Designing an antibody Fv against a phage tail assembly chaperone-like protein

The target is a phage tail assembly chaperone-like domain-containing protein, possibly just one domain of it: MTDAEIAEATSSEDVSPFDNLIGELRESRNAKLQQTDWMTCSDSPTMTDEWRTYRQALRDITQNLQTVDDVKSVTWPTKPE

The starting antibody has these heavy (HC) and light (LC) variable domains: VH: EVQLVESGGGLVQPGGSLRLSCAASGFTISDSIMHWVRQAPGKGLEWVGLINPKYDKTIYDPKFQDRATISADNSKNTAYLQMNSLRAEDTAVYYCARLYAESLSYWGQGTLVTVSS VL: DIQMTQSPSSLSASVGDRVTITCRASRDINDDLNWYQQKPGKAPKVLIYYADSLMEGVPSRFSGSGSGTDYTLTISSLQPEDFATYYCLQLGYGQSTFGQGTKVEIK

A model of the two together, with the target as the first chain:
């Protein structure tokens, strides 16, 4: 089996493992952000610096991820109390 | 799939009322913040207000505070906008939208209300 | 009550041009700002949330910047499909406010 045959067998038409994982990560991140959307109501608890930091960490969770190992290694921010 | 469908538009006389519905599917409205936005013909977008159906909490643009009521029926998965004392300048397409992850990511196609004598 | 001042109200540009649209808030809105695109007869579509975060599926020629009271939408190389009206929206802390809109016309 040549190197070209190996590359063809592993690459063509398939969605890459990275693209699948980053898509799942974005969906999880969006769900966590949605859980904090209630803070936009006037009757909600005041948005503290801790909650701002948490939401910013969620927004940034997908930045600088280039490999499957990068995506698998992400650390989720800890939700404030 | 998330869908929002507005209904209840049509022709209304000045001084009348409207009651618009926003039927939601693909998500539970009590887990979301629902917004109402309108757009007069040839004009920009204008925010009317919002509801958090989980707590039955509403916020309005002060322009509408005295004559608008936003409500929700969680058992029907539907949000509502009632407006009274309508004027010609209330002629607009009325949209509902869902706040999701810090943006109004899902919109209905809108329903036209025409206020004319 | 937060006022959003969006400028310009309209502009004409050629395909390939760099376009900038600005929104100014009457007070610090802490980056709680969206940018929307609307084409005739359609509901608005969000392009950018939280001032500079690009929505999935939105072309990378769109970018957002700014902080505090001053925010900018940039289209780095205008395409024919970018003919639309653009709006900023301040979201958060209760009420929300749209800018007046910017109509972008392709020469």
């Amino acid at each position: 089996m040549t190197d070209a045959e190996i590359a063809e067998a592993t690459s063509s038409e398939d969605v890459s493992p990275f693209d699948n994982l980053i898509g799942e990560l974005r969906e999880s991140r969006n769900a966590k952000l949605q859980q904090t959307d209630w803070m936009t109501c006037s009757d909600s608890p005041t948005m503290t610096d801790e909650w701002r930091t948490y939401r910013q960490a969620l927004r940034d969770i997908t930045q600088n991820l280039q490999t499957v190992d990068d995506v698998k290694s992400v650390t989720w921010p800890t939700k404030p109390e | 799939e998330v869908q929002l469908v507005e209904s209840g538009g049509g022709l209304v006389q000045p001084g009348g009322s409207l009651r618009l519905s926003c039927a939601a599917s693909g998500f539970t409205i009590s887990d979301s913040i629902m917004h109402w936005v309108r757009q007069a013909p040839g004009k920009g977008l204008e925010w009317v207000g919002l509801i958090n159906p989980k707590y039955d909490k509403t916020i309005y643009d002060p322009k509408f505070q005295d004559r608008a009521t936003i409500s929700a029926d969680n058992s029907k998965n539907t949000a509502y906008l009632q407006m009274n004392s309508l004027r010609a300048e209330d002629t607009a397409v009325y949209y509902c939208a869902r706040l999701y992850a810090e943006s109004l990511s899902y919109w209905g196609q809108g329903t036209l209300v025409t206020v004319s004598s | 009550d937060i006022q959003m001042t969006q400028s310009p109200s309209s502009l004409s540009a050629s395909v390939g041009d760099r376009v900038t649209i600005t929104c100014r808030a009457s007070r610090d809105i802490n980056d709680d700002l969206n940018w929307y695109q609307q084409k005739p007869g359609k509901a608005p579509k969000v392009l950018i949330y939280y001032a500079d975060s690009l929505m999935e599926g939105v072309p990378s020629r769109f970018s957002g910047s700014g902080s505090g009271t001053d925010y900018t939408l940039t289209i780095s190389s205008l395409q024919p499909e970018d003919f639309a009206t653009y709006y900023c929206l301040q979201l958060g802390y209760g009420q929300s406010t749209f800018g007046q809109g910017t109509k972008v016309e392709i020469k």

Numbering runs sequentially along each chain. Antibody residues always carry HC or LC, and all other residues belong to the target. None of these antibodies has been made or tested, so every structure and binding effect is a prediction.

The site comprises a helical stretch from G23 to T40, a loop containing C41, S42 and D43, and a positively charged helical face bearing R52, R55 and R59. At the start, CDR-H3 lies against N30, L33, Q34 and D37 and reaches R55 and R59. CDR-H1 meets Q34 and C41, CDR-H2 meets the loop, and the light chain touches R26, T40 and R59. Each round modifies the current lead, initially the starting antibody, and is judged against it.

Round 1. LC G94, in CDR-L3, forms a backbone-to-backbone hydrogen bond with target T40. What does LC G94->A do?

Result: The variant is predicted to bind worse, and the lead stays as it is. The antibody can no longer be placed reliably on the target. Glycine allows close approaches and unusual backbone angles, so even an added methyl group may disturb the bond to T40.

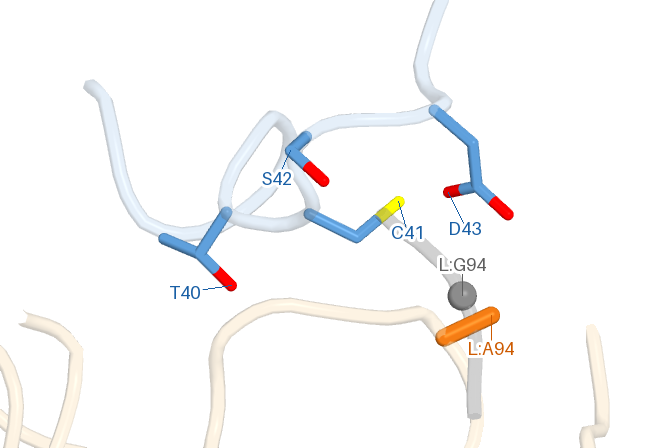
LC G94->A near target T40, C41, S42 and D43, with the old side chain gray, the new one orange and target residues blue, as in all the close-ups. Each close-up shows one of several predicted models, with close polar atoms joined by dashes; the discussion ignores those that don't recur across predictions.

Round 2. LC S53, in CDR-L2, has no consistent contact with the target. How does LC S53->N fare?

Result: The change is predicted to improve binding and enters the lead. LC N53 just reaches target R59. Its longer polar side chain may suit the edge of this charged patch, though so light a touch is only a partial explanation.

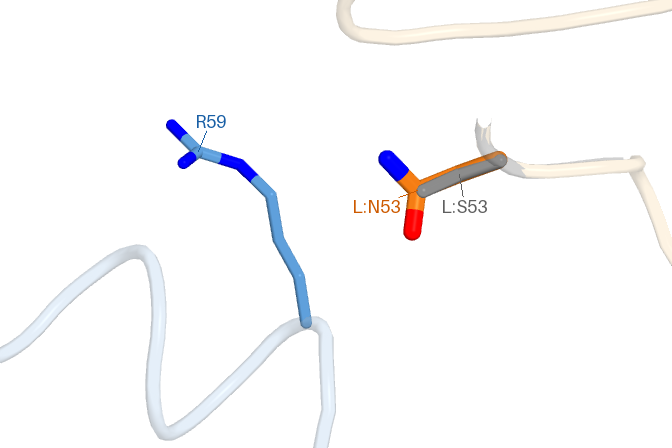
LC S53->N beside target R59.

Round 3. LC Y93, in CDR-L3, grazes target T40 and S42. What follows from LC Y93->S?

Result: The modelled interaction gets stronger, and the serine is kept. It brushes only T40. The ring evidently offered little, and removing it may let the neighboring LC G94 settle more easily against the target.

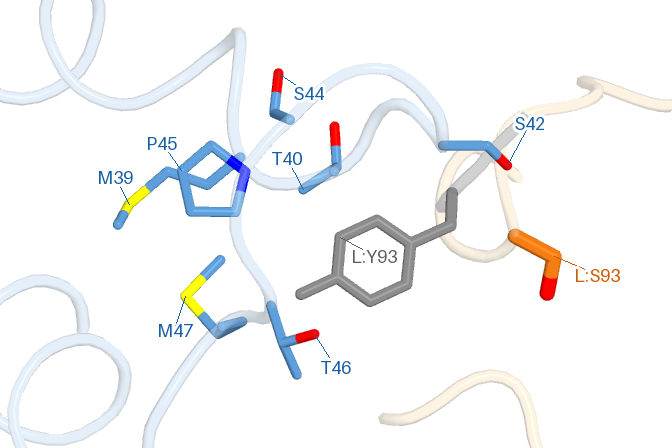
LC Y93->S with target M39, T40, S42 and nearby residues.

Round 4. In CDR-H2, HC Y55 makes no lasting contact and HC K57 rests against target D43. In CDR-L1, LC N30 skims target R52. What happens with HC Y55->H, HC K57->N and LC N30->E together?

Result: The predicted effect is positive, and all three join the lead. LC E30 forms a salt bridge with R52, while neither HC H55 nor HC N57 holds a steady contact. The new charge pair is the most visible explanation, but the changes arrive together and none can be credited alone.

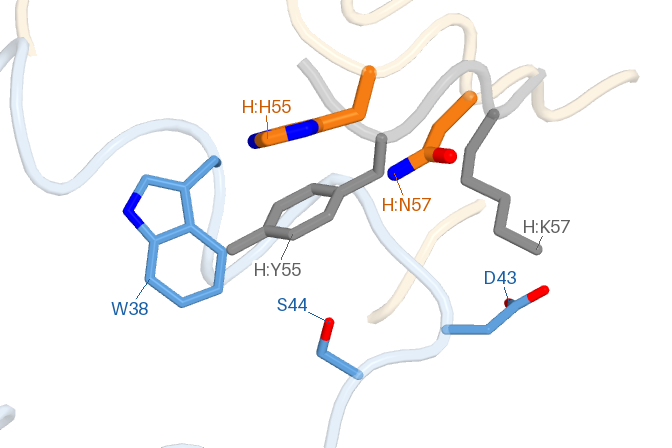
HC K57->N and HC Y55->H near target W38, D43 and S44.

Round 5. LC E56, in CDR-L2, begins in a salt bridge with target R26 but simply lies against it in the current lead. What is the effect of LC E56->W?

Result: The swap is predicted to be tolerated without a clear gain, so the lead keeps glutamate. Tryptophan also lies against R26, and elsewhere HC I59 loses touch with S42. Since an acid and a large aromatic ring do about equally well, this position probably does not depend on charge.

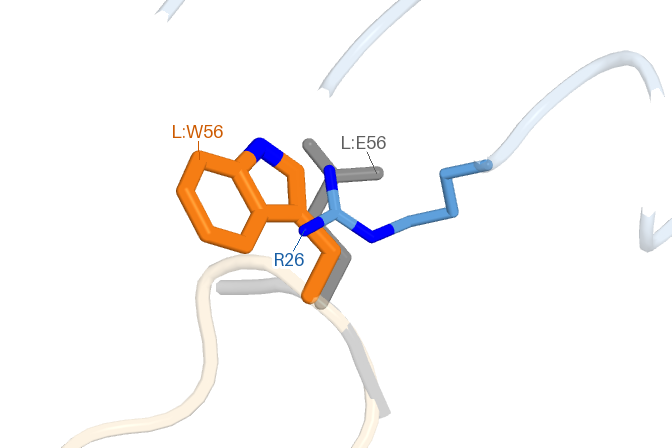
LC E56->W beside target R26.

Round 6. LC S96, in CDR-L3, does not steadily touch the target. Does LC S96->N make a difference?

Result: It is predicted to impair binding and is dropped. Asparagine makes no steady contact either, so the contacts do not explain the loss. An indirect effect on the shape of CDR-L3 is possible.

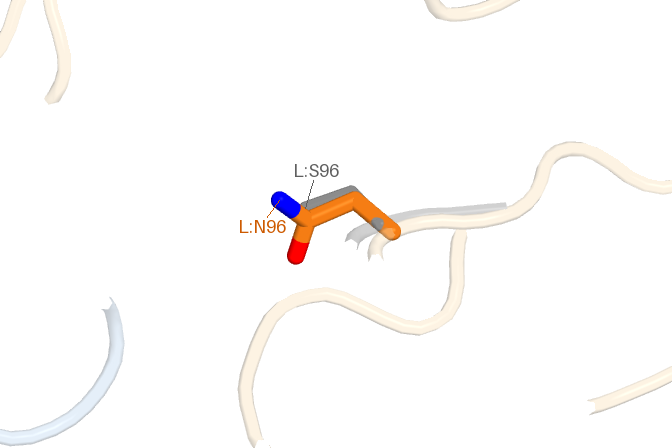
LC S96->N, with no target residue close enough to be drawn.

Round 7. HC E102, in CDR-H3, sits against target L33, forms salt bridges with R55 and R59, and hydrogen-bonds to D37 through its backbone. How does the complex respond to HC E102->T?

Result: The change is predicted to be severely damaging, and glutamate stays. No dependable bound arrangement emerges. Threonine is short, branched and neutral, so it presumably can neither reach the arginines nor balance their charge.

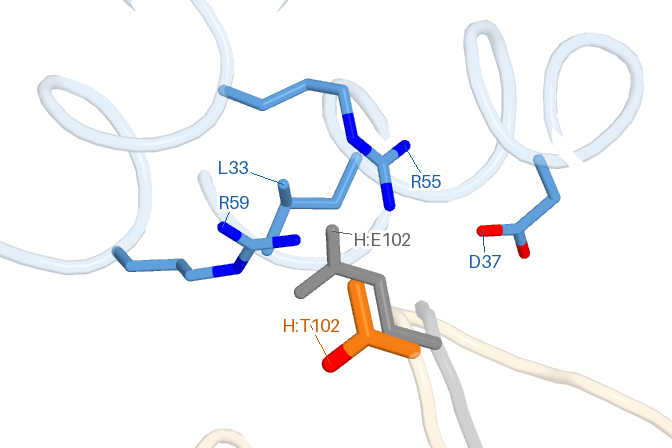
HC E102->T among target L33, D37, R55 and R59.

Round 8. HC L99, also in CDR-H3, is packed against target D37. What comes of HC L99->R?

Result: The modelled interaction gets weaker, and the lead is unchanged. Arginine keeps the D37 contact, reaches C41 and hydrogen-bonds to T40, while HC I59 slips off S42. No salt bridge with D37 appears. The likely cost is fitting a long, charged side chain into a space that suits leucine, which the added contacts do not repay.

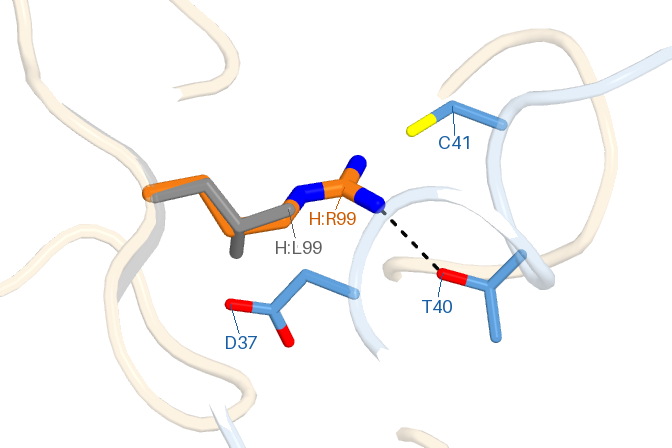
HC L99->R with target D37, T40 and C41.

Round 9. Next to HC L99 and its contact with D37, HC Y100 lies across target N30 and Q34. What if HC L99->R is combined with HC Y100->H?

Result: This pair is predicted to bind far worse and is discarded. The model finds no convincing placement for the antibody. Arginine alone costs less, which suggests that histidine adds to the harm, perhaps by covering the helix less well than tyrosine.

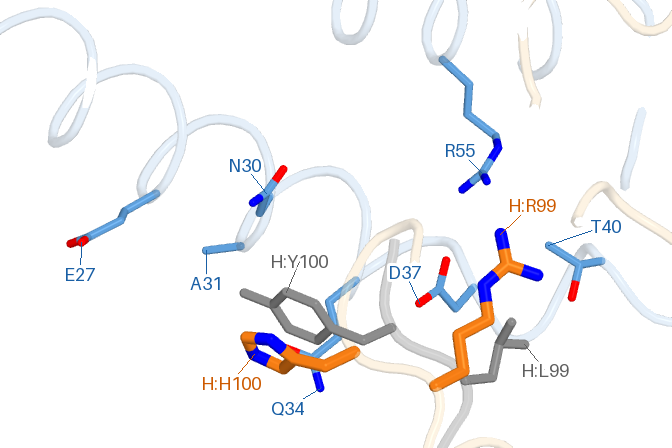
HC L99->R and HC Y100->H near target N30, Q34, D37, T40 and their neighbors.

Round 10. HC I33, in CDR-H1, nestles against target W38 and C41. How does HC I33->V compare?

Result: Predicted binding is about the same, and isoleucine is retained. Valine touches the same residues. HC N52 gains packing against W38 and hydrogen bonds to the backbone of W38 and C41, while HC I59 loses C41 and S42. These shifts may cancel, and either branched hydrophobic side chain seems to suit this nonpolar patch.

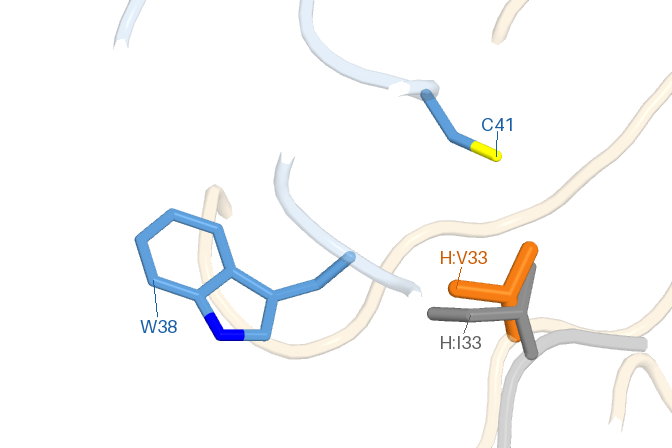
HC I33->V against target W38 and C41.

Round 11. HC Y100 covers target N30 and Q34, and LC Y50, in CDR-L2, leans on target R59. What do HC Y100->F and LC Y50->D do together?

Result: The predicted effect is strongly negative, and neither is adopted. Yet HC F100 keeps the same partners, and LC D50 stays against R59 and adds a salt bridge. The contacts do not account for the loss. The hydroxyl of HC Y100 may matter, or R59, already paired with HC E102, may prefer an aromatic neighbor to another acid; this round cannot separate those possibilities.

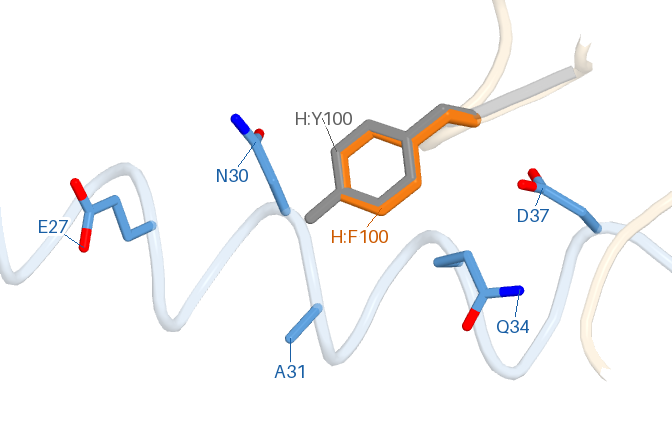
HC Y100->F with target N30, Q34 and surrounding residues.

Round 12. The framework residue LC Y49 lightly touches target R29, L33 and R59, and LC G94 has its backbone bond to T40. What is the outcome of LC Y49->G with LC G94->A?

Result: The combination is predicted to impair binding greatly and is set aside. Its position on the target is uncertain. Alanine alone caused a smaller loss in round 1, though on an earlier lead, so removing the tyrosine ring may also hurt by leaving a gap beside CDR-H3.

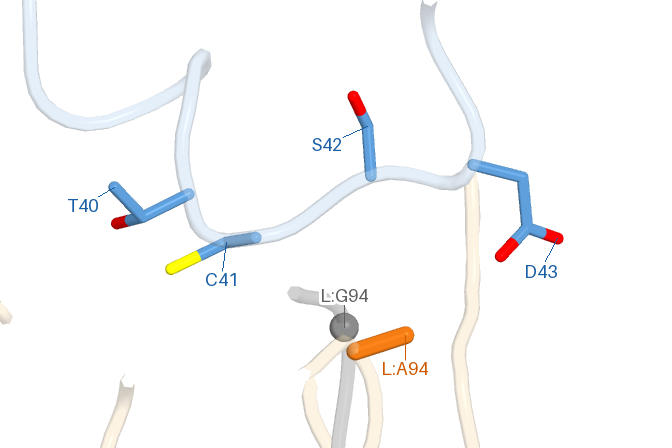
LC G94->A, with the variant laid onto the earlier design's pose, near target T40, C41, S42 and D43.

Round 13. HC L99 still rests on target D37 in the current lead. How does HC L99->Y fare there?

Result: The modelled interaction gets much weaker, so leucine remains. Tyrosine touches D37 and HC S32 gains a hydrogen bond to Q34, but HC E102 loses its backbone bond to D37 and HC I33 leaves W38. The ring probably pushes CDR-H3 out of position. Together with round 8, this suggests little room for anything larger than leucine.

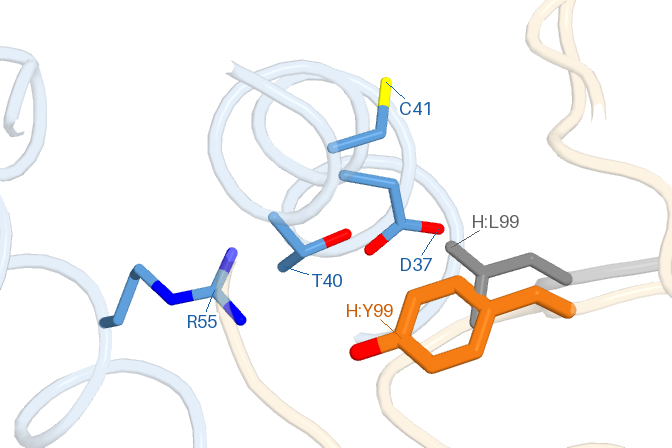
HC L99->Y with target D37, T40, C41 and R55.

Round 14. What does HC Y100->N do on its own, at the position that lies over target N30 and Q34?

Result: The variant is predicted to bind much worse and is not kept. It yields no trustworthy complex. This time the loss belongs to HC position 100 alone, and a small amide probably cannot replace tyrosine's broad surface. Since the histidine and phenylalanine variants also did badly, albeit with other changes, a ring alone may not suffice.

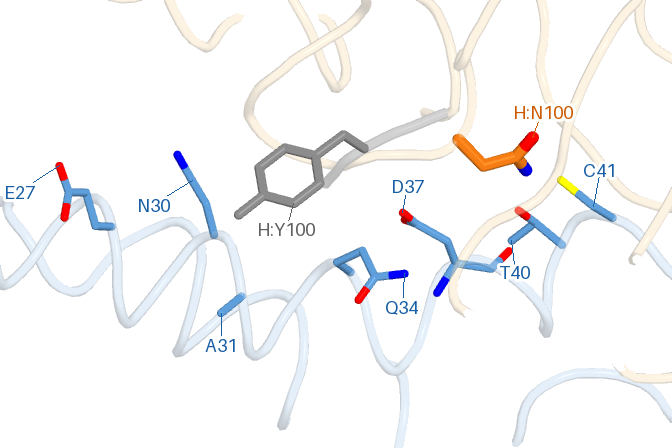
HC Y100->N, with the variant laid onto the earlier design's pose, near target N30, Q34, D37 and their neighbors.

Round 15. HC I59, in CDR-H2, contacts target C41 and S42. HC A101, in CDR-H3, fits against N30 and L33 and bonds to D37 through its backbone. What happens with HC I59->T and HC A101->L?

Result: The pair is predicted to be damaging, and the lead stands. HC T59 hydrogen-bonds to S42 and HC S32 to Q34, but HC L101 retains only N30. The backbone bonds from HC positions 101 and 102 to D37 vanish, HC I33 leaves W38, and HC L50 leaves C41. Leucine may be wedging CDR-H3 away from the helix, though neither change is tried alone.

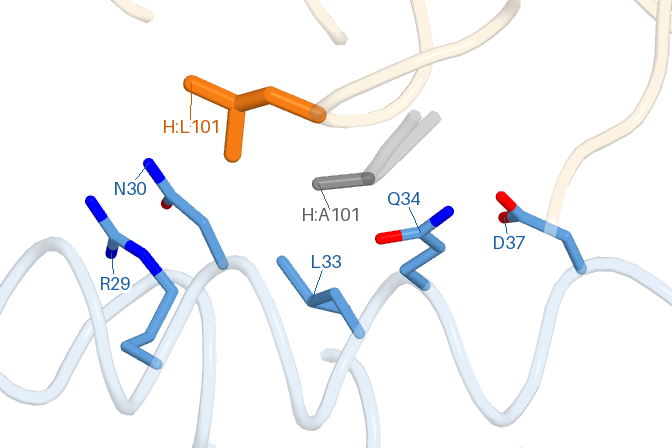
HC A101->L near target R29, N30, L33, Q34 and D37.

Round 16. HC S30, in CDR-H1, has no regular target partner, and HC I59 lies against target C41 and S42. What do HC S30->G and HC I59->T do together?

Result: They are predicted to be advantageous, and both enter the lead. HC G30 makes no steady contact. HC T59 and HC N57 hydrogen-bond to S42 and HC H55 to D43, while HC L50 loses its contact with C41. This polar network plausibly suits the loop, though glycine may contribute indirectly. Threonine's presence here also points to HC A101->L as the likelier problem in round 15.

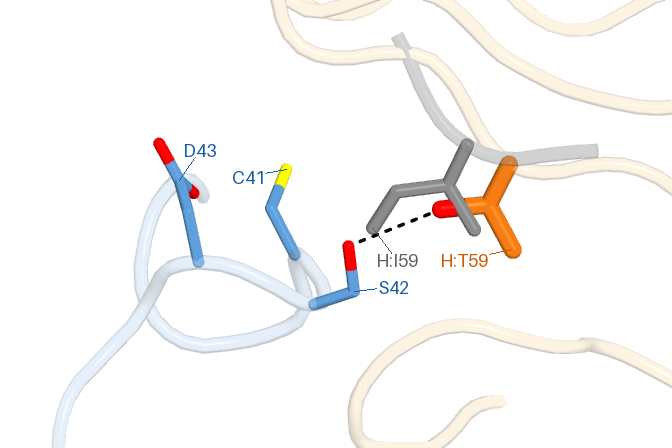
HC I59->T beside target C41, S42 and D43.

This lead is the best design overall. It carries HC S30->G, HC Y55->H, HC K57->N, HC I59->T, LC N30->E, LC S53->N and LC Y93->S. It is predicted to bind far better than the starting antibody, and its interface is modelled with confidence.

The final sequences are: VH: EVQLVESGGGLVQPGGSLRLSCAASGFTIGDSIMHWVRQAPGKGLEWVGLINPKHDNTTYDPKFQDRATISADNSKNTAYLQMNSLRAEDTAVYYCARLYAESLSYWGQGTLVTVSS VL: DIQMTQSPSSLSASVGDRVTITCRASRDIEDDLNWYQQKPGKAPKVLIYYADNLMEGVPSRFSGSGSGTDYTLTISSLQPEDFATYYCLQLGSGQSTFGQGTKVEIK

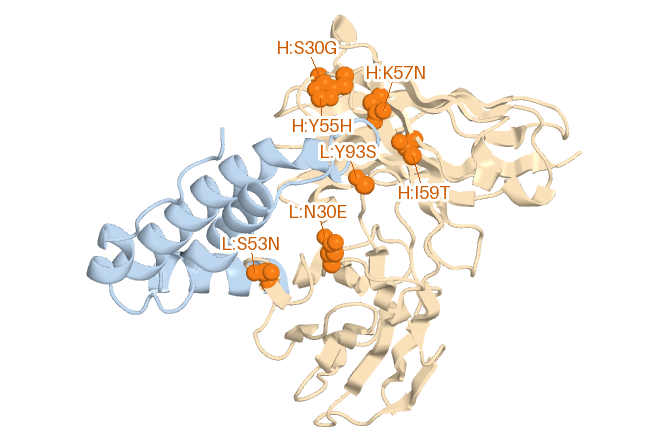
The whole final complex, with the target pale blue, the antibody pale orange and the side chains that differ from the start as orange spheres.

For this target, the predictions favor keeping CDR-H3 intact as the core of the interface. That means a moderately sized hydrophobic leucine at HC 99 against D37, tyrosine at HC 100 over N30 and Q34, a small alanine at HC 101, and glutamate at HC 102 facing R55 and R59, with the backbone of HC 101 and HC 102 bonded to D37. They also favor glycine at LC 94 against T40 and isoleucine or valine at HC 33 against W38 and C41. The tyrosines at LC 49 and LC 50 seem worth keeping near R59, although each was changed only as part of a pair.

The predicted gains lie around this core: asparagine at LC 53, a small serine at LC 93 and, on the evidence of combined changes, glutamate at LC 30 opposite R52 and hydrogen-bonding side chains at HC 55, HC 57 and HC 59 facing S42 and D43. LC 56 accepts either glutamate or tryptophan. The predictions argue against extra bulk at HC 99, LC 94, LC 96 and probably HC 101, and against giving up the tyrosine at HC 100 or the acid at HC 102. A new hydrogen bond or salt bridge does not by itself make a better design here, particularly when the fit of CDR-H3 against D37 is disturbed.